# Mutating a nanobody against guanylate kinase

The target is guanylate kinase from Bacillota.

Target sequence: MSKGQLFIVSGPSGSGKDTILKEVLARCPRLEFSISTITRAMRKGEVEGEKYHFITKDKFLRLLEQGEFLEYNEYMGNFYGTPKTPVKKCLESGNDMILEVDVNGAEKVRSQLPDVVSIFIMPPSLEVLKKRLSGRGTETQEAILGRLKTAISEIKRASEFDYIVVNDNLECAVDNLISIIKSERSKRERMYYIIDEVLKDVGSFNW

Starting nanobody, numbered sequentially along the chain: EVQLVESGGGLVQAGGSLRLSCVASGITLGNGDLAWYRQPPGNERDWVATIHGDKLFYADSVKGRFTVSRDNAKNTLYLQMNSLEPEDTATYYCWDRRNKIWGQGTLVTVSS

Folding the sequences together gives this model.
């Protein structure tokens, strides 16, 4: 069994990325999700260990000095990072892993790792994106426009990714993402072991 | 034939400098996503530095000592290595992510 594949998934707020990933993880075998480490306070509705590990800034900086992060970022005085050890263990076991990061985190991981596969989740149009960002009804028009501007800047960087998955229909987007993951499992580099396995008895084969 | 060929490795004393070159043939490096990796003896291949467009990225262990650059006229990727330490001893490989091609490597040995 060859090592697993690391997949990087990015996409703007309002792209439906979280819903797609939840369905993909439920349906696709031998696929794990990387739990990021962060230093900000837990928000209402968040659960320790589900999407994030919440630690102190001091502990984060110690782990950083020890080289324990594949990538990290700082935003508004808080740190976010991807722990190396869980990623390494998952891939060494032969399981694939999804790493959900923003476009800057994706760039950092791609710059370091030759074998990553990057996927961008795209809304079908700016109009659909605006509607999805407006759906809560509790935000000011100014806040919605700011989020839309951020999303547009992220969309401009989609060309940096190996794959783009458009989320117009959820089931189609989920099927497309699963198809990408399954196709990468069949690449020559992942399947070399089967050549040796098929040919293991060639010297004693009864012709 | 498409290939990447590294050169410029060799034996150097600690504190010394080397400049590695990676010449491409059969492809144009351009503004692509290009990197240097190294494999210390008996160890896995580690990332060293990346150049993508105008952006430069470095592993923490080499920041301030190594500089990655390219010369498009010569179709060549460079790694300038200064203040070399024995821990920098490794076979150095260039990598073109767009074309998914590795070079064959050039050995750097840093003696104390």
């Amino acid at each position: 069994m060859s090592k697993g594949q690391l997949f990087i998934v990015s996409g703007p707020s309002g792209s439906g990325k979280d819903t797609i990933l939840k369905e993909v993880l439920a349906r696709c075998p031998r696929l794990e999700f990387s739990i990021s480490t962060i230093t900000r306070a837990m928000r209402k509705g968040e659960v320790e260990g589900e999407k994030y590990h919440f630690i102190t800034k001091d502990k984060f900086l110690r782990l950083l000095e020890q080289g324990e992060f594949l990538e990290y970022n700082e935003y508004m005085g808080n740190f976010y990072g991807t722990p190396k050890t869980p990623v390494k263990k998952c891939l060494e076991s032969g399981n694939d892993m999804i790493l959900e990061v923003d476009v800057n985190g994706a760039e950092k991981v791609r710059s370091q790792l030759p074998d990553v596969v990057s996927i961008f989740i795209m809304p079908p149009s700016l109009e659909v994106l605006k509607k999805r960002l407006s759906g809560r009804g509790t935000e000011t028009q100014e806040a919605i426009l700011g989020r839309l501007k951020t999303a547009i800047s992220e969309i401009k960087r989609a060309s940096e990714f190996d794959y783009i998955v458009v989320n117009d229909n959820l089931e189609c987007a989920v099927d497309n993402l699963i198809s990408i993951i399954k196709s990468e499992r069949s690449k020559r580099e992942r399947m070399y072991y089967i050549i040796d396995e098929v040919l293991k008895d060639v010297g004693s084969f009864n012709w | 034939e498409v290939q990447l060929v590294e050169s410029g490795g060799g034996l150097v004393q600690a504190g010394g400098s080397l400049r590695l070159s990676c010449v491409a043939s059969g492809i144009t490096l351009g503004n692509g996503d290009l990197a240097w990796y190294r494999q210390p003896p008996g160890n896995e291949r580690d990332w060293v530095a990346t150049i993508h467009g105008d952006k430069l990225f470095y592993a923490d262990s080499v920041k301030g000592r190594f500089t990655v650059s390219r010369d498009n006229a010569k179709n060549t990727l460079y790694l300038q290595m200064n203040s070399l330490e024995p821990e920098d001893t490794a076979t150095y490989y260039c990598w073109d992510r767009r074309n998914k091609i590795w070079g064959q490597g050039t050995l750097v040995t840093v003696s104390s």

All structures are model-generated, and the effects on binding are predicted from them rather than measured.

## Round 1: Asp33 to Leu

The starting nanobody has no reliable pose, so its CDR1 residue Asp33 has no defined partners. What does Leu do here?

Prediction: Binding is stronger, and this becomes the running best. Leu33 lies against target Arg110 and Ser111, probably covering that helix more comfortably than a short, charged side chain.

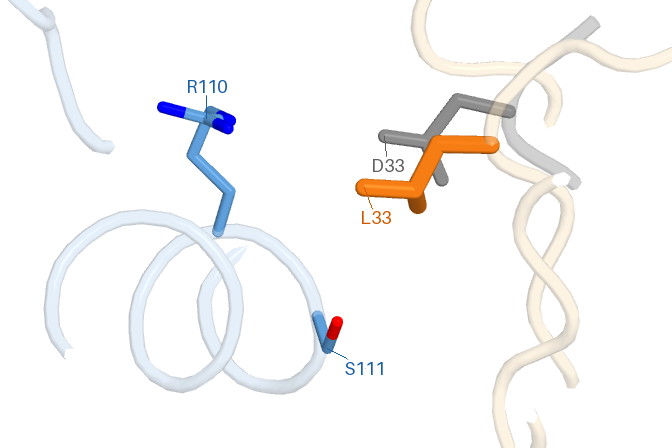
Asp33 to Leu beside target Arg110 and Ser111, with the old side chain gray, the new one orange and the target blue. These views use one predicted model apiece and draw its polar contacts as dashes; the discussion ignores those that don't recur across predictions.

## Round 2: Thr50 to His, Trp95 to Phe

In CDR2, Thr50 touches target Ser111 and hydrogen-bonds to its backbone, while CDR3's Trp95 rests on target Pro114. What if they become His and Phe?

Prediction: The pair binds far more weakly and is dropped. No dependable pose remains. His may crowd Ser111, but either mutation could be responsible.

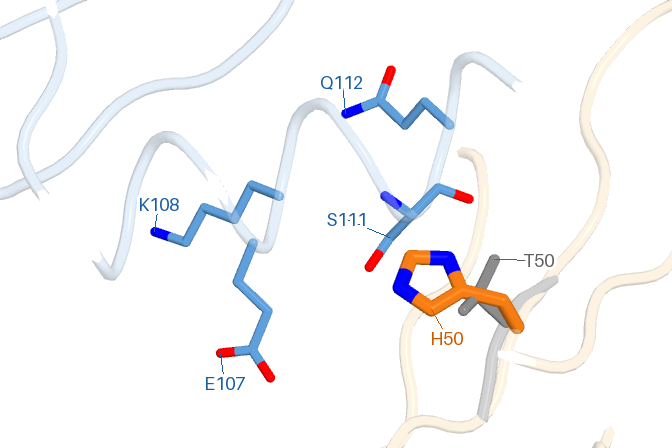
Thr50 to His, overlaid on the earlier pose, near target Ser111 and Gln112.

## Round 3: Thr50 to Trp, Arg97 to Met

Thr50 holds target Ser111. CDR3's Arg97 lies against the target's like-charged Arg110, hydrogen-bonds to the backbone of Pro114 and Val116, and forms a salt bridge with Asp162. How do Trp50 and Met97 fare?

Prediction: Binding is much weaker, with no settled pose, so neither stays. Trp is bulky and Met cannot form a salt bridge, and both could matter.

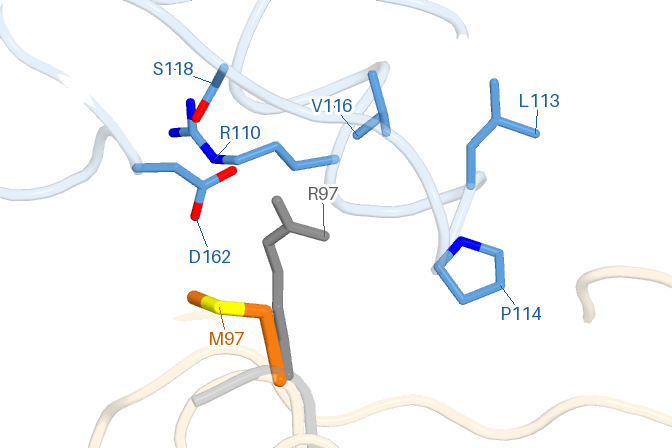
Arg97 to Met, overlaid on the earlier pose, near target Arg110, Val116 and Asp162.

## Round 4: Phe57 to Leu

CDR2's Phe57 covers target Glu107, Lys108 and Ser111. What happens with Leu?

Prediction: Binding weakens sharply and the pose becomes uncertain, so Phe stays. A flat ring probably covers this helix better than a branched chain.

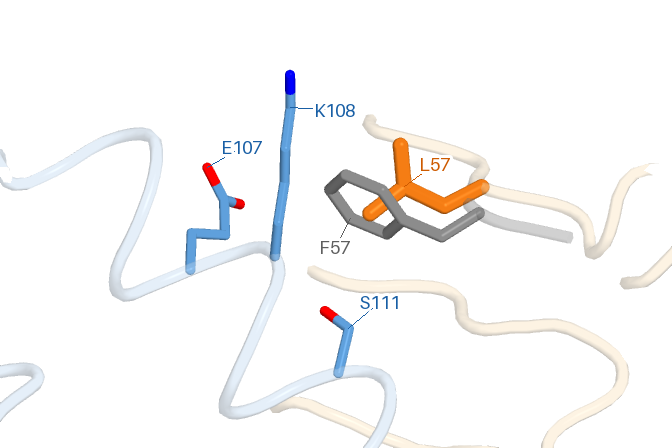
Phe57 to Leu beside target Glu107, Lys108 and Ser111.

## Round 5: Trp95 to Ile

The binder's Trp95 leans on target Pro114. How does Ile compare?

Prediction: Ile gives far weaker binding and no reliable pose, and is discarded. Proline stacks well against aromatic rings, which Ile lacks.

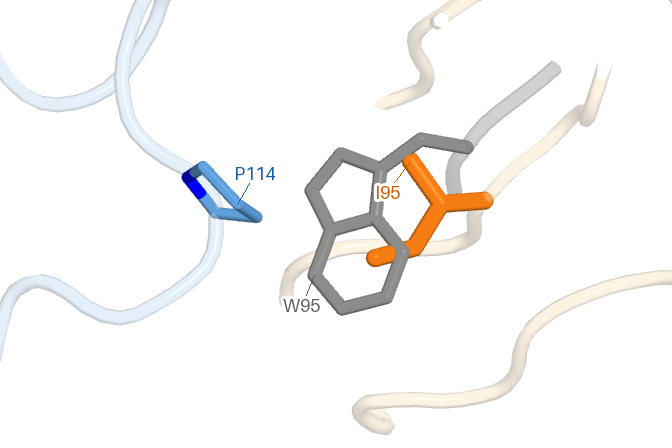
Trp95 to Ile beside target Pro114.

## Round 6: Gly53 to Gln, Asp54 to Asn

Neither CDR2 residue makes a lasting contact with the target. What follows from Gln53 and Asn54?

Prediction: Binding strengthens, and both join the running best. Gln53 just grazes target Glu160, while Asn54 still has no steady partner. Removing a negative charge near an acidic patch may help, though the mutations are not tested separately.

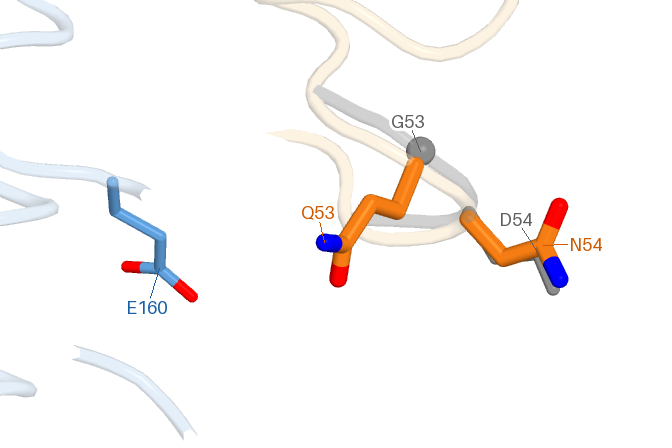
Gly53 to Gln and Asp54 to Asn near target Glu160.

## Round 7: Gln53 to Asn, Lys55 to Gln

Gln53 brushes target Glu160. Nearby in CDR2, Lys55 forms a salt bridge with target Glu107, close to the target's like-charged Arg157. What if they become Asn and Gln?

Prediction: Much weaker binding rules out the pair, and the pose is unresolved. Shorter reach at 53 or lost charge at 55 could explain it.

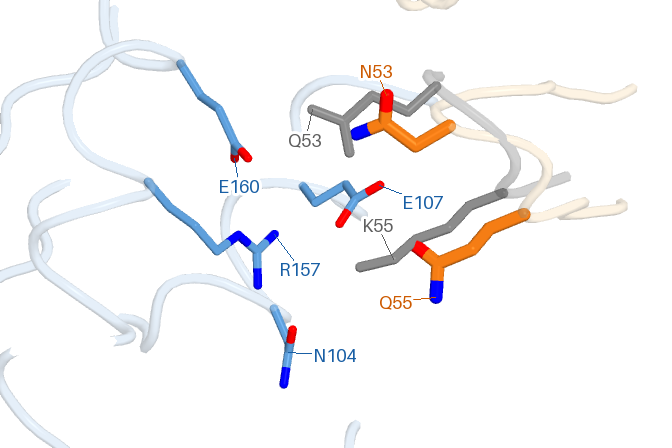
Gln53 to Asn and Lys55 to Gln near target Glu107, Arg157 and Glu160.

## Round 8: Phe57 to Tyr

The binder's Phe57 now touches target Glu107 and Ser111. What does adding a hydroxyl do?

Prediction: Binding is far weaker, without a trustworthy pose, and Phe remains. The hydroxyl may lack room or a partner, so a ring alone seems insufficient.

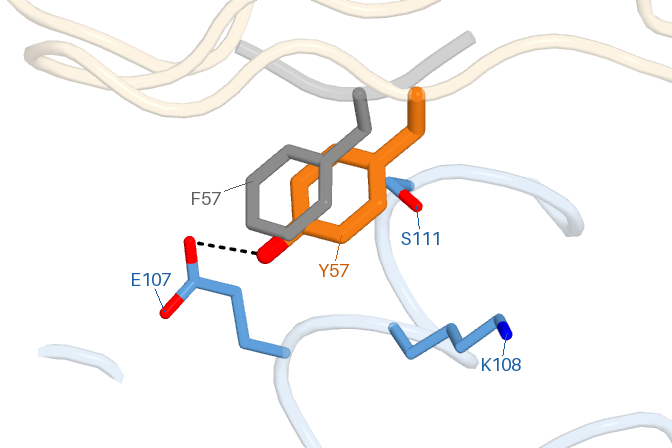
Phe57 to Tyr beside target Glu107, Lys108 and Ser111.

## Round 9: Phe57 to Asn

How does small, polar Asn compare with Phe57 against target Glu107 and Ser111?

Prediction: It binds much more weakly and is set aside. No clear pose emerges, plausibly because the ring's broad nonpolar surface is gone.

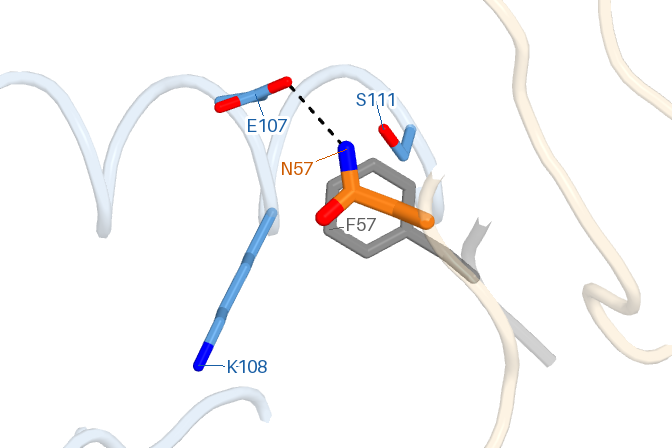
Phe57 to Asn beside target Glu107, Lys108 and Ser111.

## Round 10: Leu33 to Lys, Phe57 to Glu

Leu33 contacts target Arg110 and Ser111, and Phe57 contacts target Glu107 and Ser111. What if both become charged?

Prediction: Binding falls steeply and no firm pose survives, leaving the running best unchanged. Each new charge would sit near a like one, so repulsion is possible at either site.

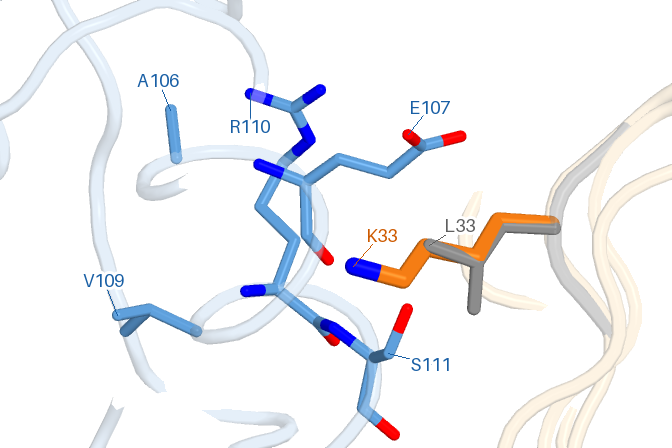
Leu33 to Lys, overlaid on the earlier pose, near target Glu107, Arg110 and Ser111.

## Round 11: Leu33 to Tyr

The binder's Leu33 sits on target Arg110 and Ser111. What does the larger Tyr do?

Prediction: Binding is far weaker, so Leu stays. Tyr keeps both contacts, reaches target Glu107 and hydrogen-bonds to Arg110. These contacts do not explain the loss, though bulk might.

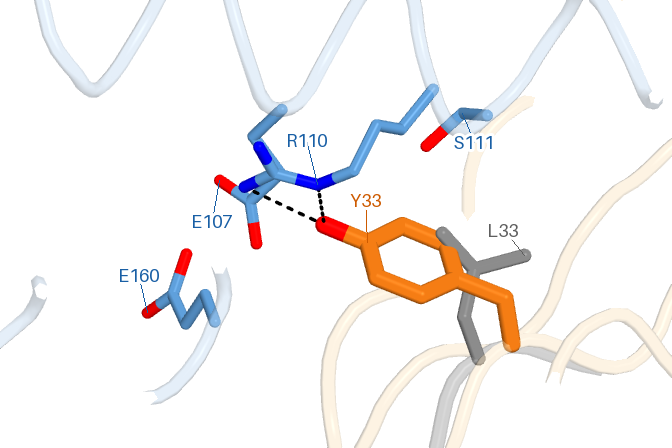
Leu33 to Tyr beside target Glu107, Arg110 and Ser111.

## Round 12: Leu34 to Asn

CDR1's Leu34 has no steady contact with the target. What comes of Asn here?

Prediction: Stronger binding makes this the running best. Asn34 has no steady target contact either, so the cause may be indirect, perhaps a change in loop shape.

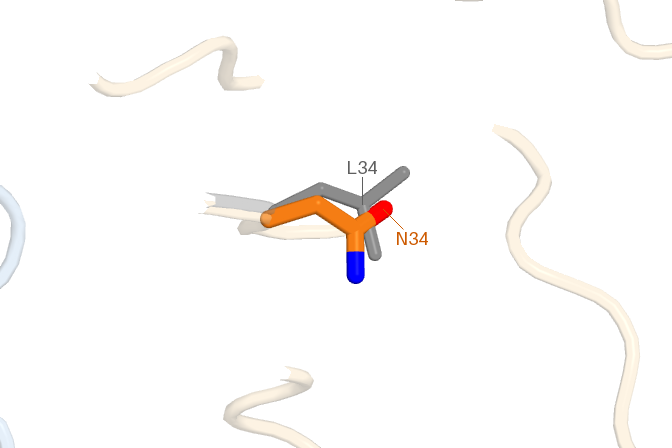
Leu34 to Asn, with no target residue close enough to draw.

## Round 13: His52 to Thr, Trp95 to Phe

CDR2's His52 hydrogen-bonds to target Glu107 and also touches Glu160, while Trp95 rests on target Pro114. How do Thr52 and Phe95 fare?

Prediction: Binding is stronger, and both carry forward. Thr52 keeps the Glu107 bond, and Phe95 still meets Pro114. Gln53 gains a hydrogen bond to Glu160 and Asn54 one to Glu107, while Lys55 loses its salt bridge and Leu33 leaves Ser111. Smaller Thr may let CDR2 resettle, but neither mutation can be credited alone. Phe95's acceptance here casts suspicion on His50 in round 2.

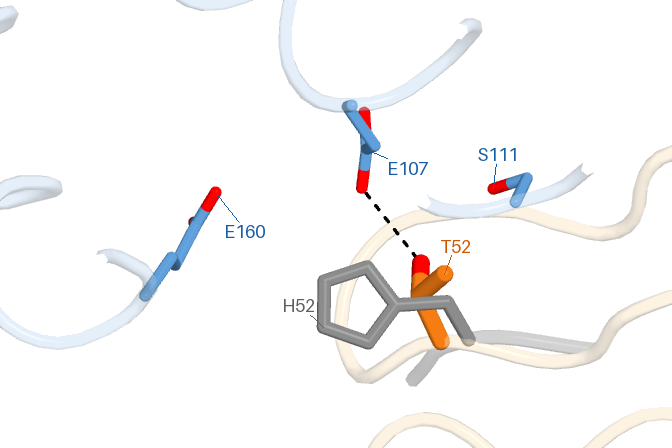
His52 to Thr beside target Glu107, Ser111 and Glu160.

## Round 14: Phe95 to Trp, Arg97 to His

Phe95 touches target Pro114, and Arg97 engages target Arg110, the Val116 backbone and Asp162. What happens with Trp95 and His97?

Prediction: Binding is weaker, and the pair is not kept. Trp95 still touches Pro114, but His97 retains only Arg110, and Gln53 loses its bond to target Glu160. The missing salt bridge is a plausible cause, though Trp may contribute.

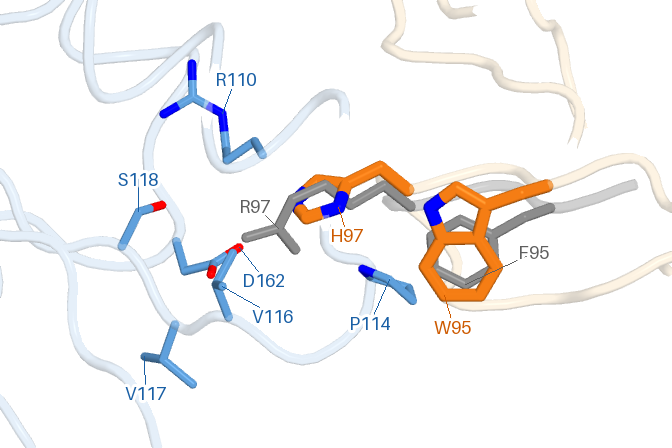
Phe95 to Trp and Arg97 to His near target Arg110, Pro114, Val116 and Asp162.

## Round 15: Arg97 to Phe

Arg97 links the binder to target Arg110, Val116 and Asp162. What does Phe alone do?

Prediction: Binding weakens greatly, so Arg remains. Phe97 lies on target Ser111 and Pro114 instead. Lys55 regains its salt bridge to target Glu107, but Thr52 loses its bond there, Leu33 leaves target Arg110 and the binder's Trp47 leaves Ser111. Arg97's polar bonds appear to hold the whole interface in place.

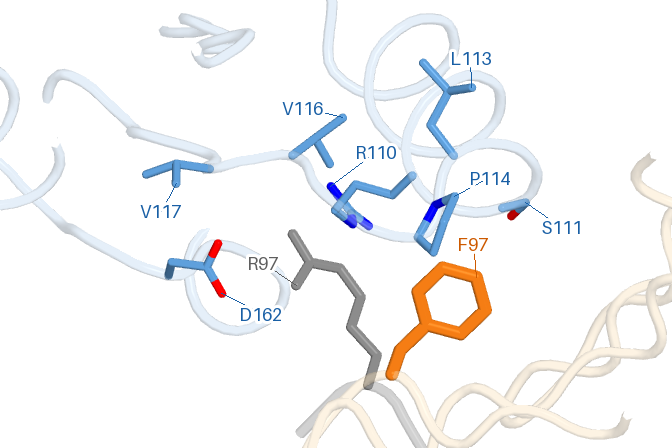
Arg97 to Phe near target Arg110, Ser111, Pro114 and Asp162.

## Round 16: Leu33 to Gln, Arg97 to Pro

Both binder residues touch target Arg110, and Arg97 also bonds to Val116 and Asp162. What follows from Gln33 and Pro97?

Prediction: The variant binds far more weakly, lacks a credible pose and is dropped. Pro cannot make Arg's bonds and may distort CDR3, while Gln's share is unknown.

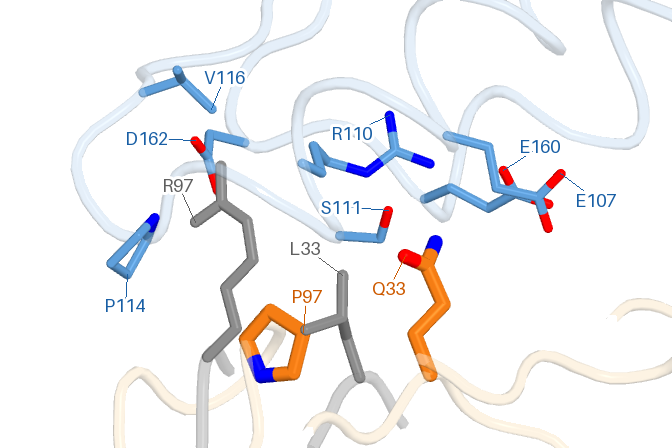
Leu33 to Gln and Arg97 to Pro near target Arg110, Val116 and Asp162.

## What this target wants

The best design comes from round 13 and carries Leu33, Asn34, Thr52, Gln53, Asn54 and Phe95. Its modelled interface is confident, and its predicted binding is far stronger than the start's.

Final sequence: EVQLVESGGGLVQAGGSLRLSCVASGITLGNGLNAWYRQPPGNERDWVATITQNKLFYADSVKGRFTVSRDNAKNTLYLQMNSLEPEDTATYYCFDRRNKIWGQGTLVTVSS

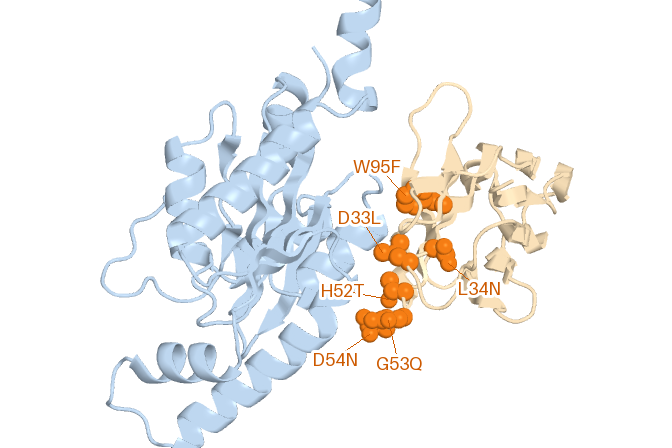
The final complex, with the target pale blue, the binder pale orange and side chains that differ from the start as orange spheres.

The predictions favor nonpolar cover on the target's helix: Leu33 on Arg110, and Phe57 across Glu107, Lys108 and Ser111. Target Pro114 suits an aromatic ring at binder position 95, supported by framework Tyr37 and Trp102.

Polar bonds surround this cover. The binder's Trp47 and Thr50 bond to the backbone of target Ser111, and Tyr37 to that of Gln112. Neutral, polar Thr52, Gln53 and Asn54 serve the target's acidic Glu107 and Glu160, while long, positive Arg97 reaches target Asp162 and the Val116 backbone. Asn34 is favored without steady contact.

The predictions argue against Asp or Tyr at 33, Ile at 95, and any tested replacement of Phe57 or Arg97. Bulky residues at 50 also look risky, although they appear only alongside other mutations.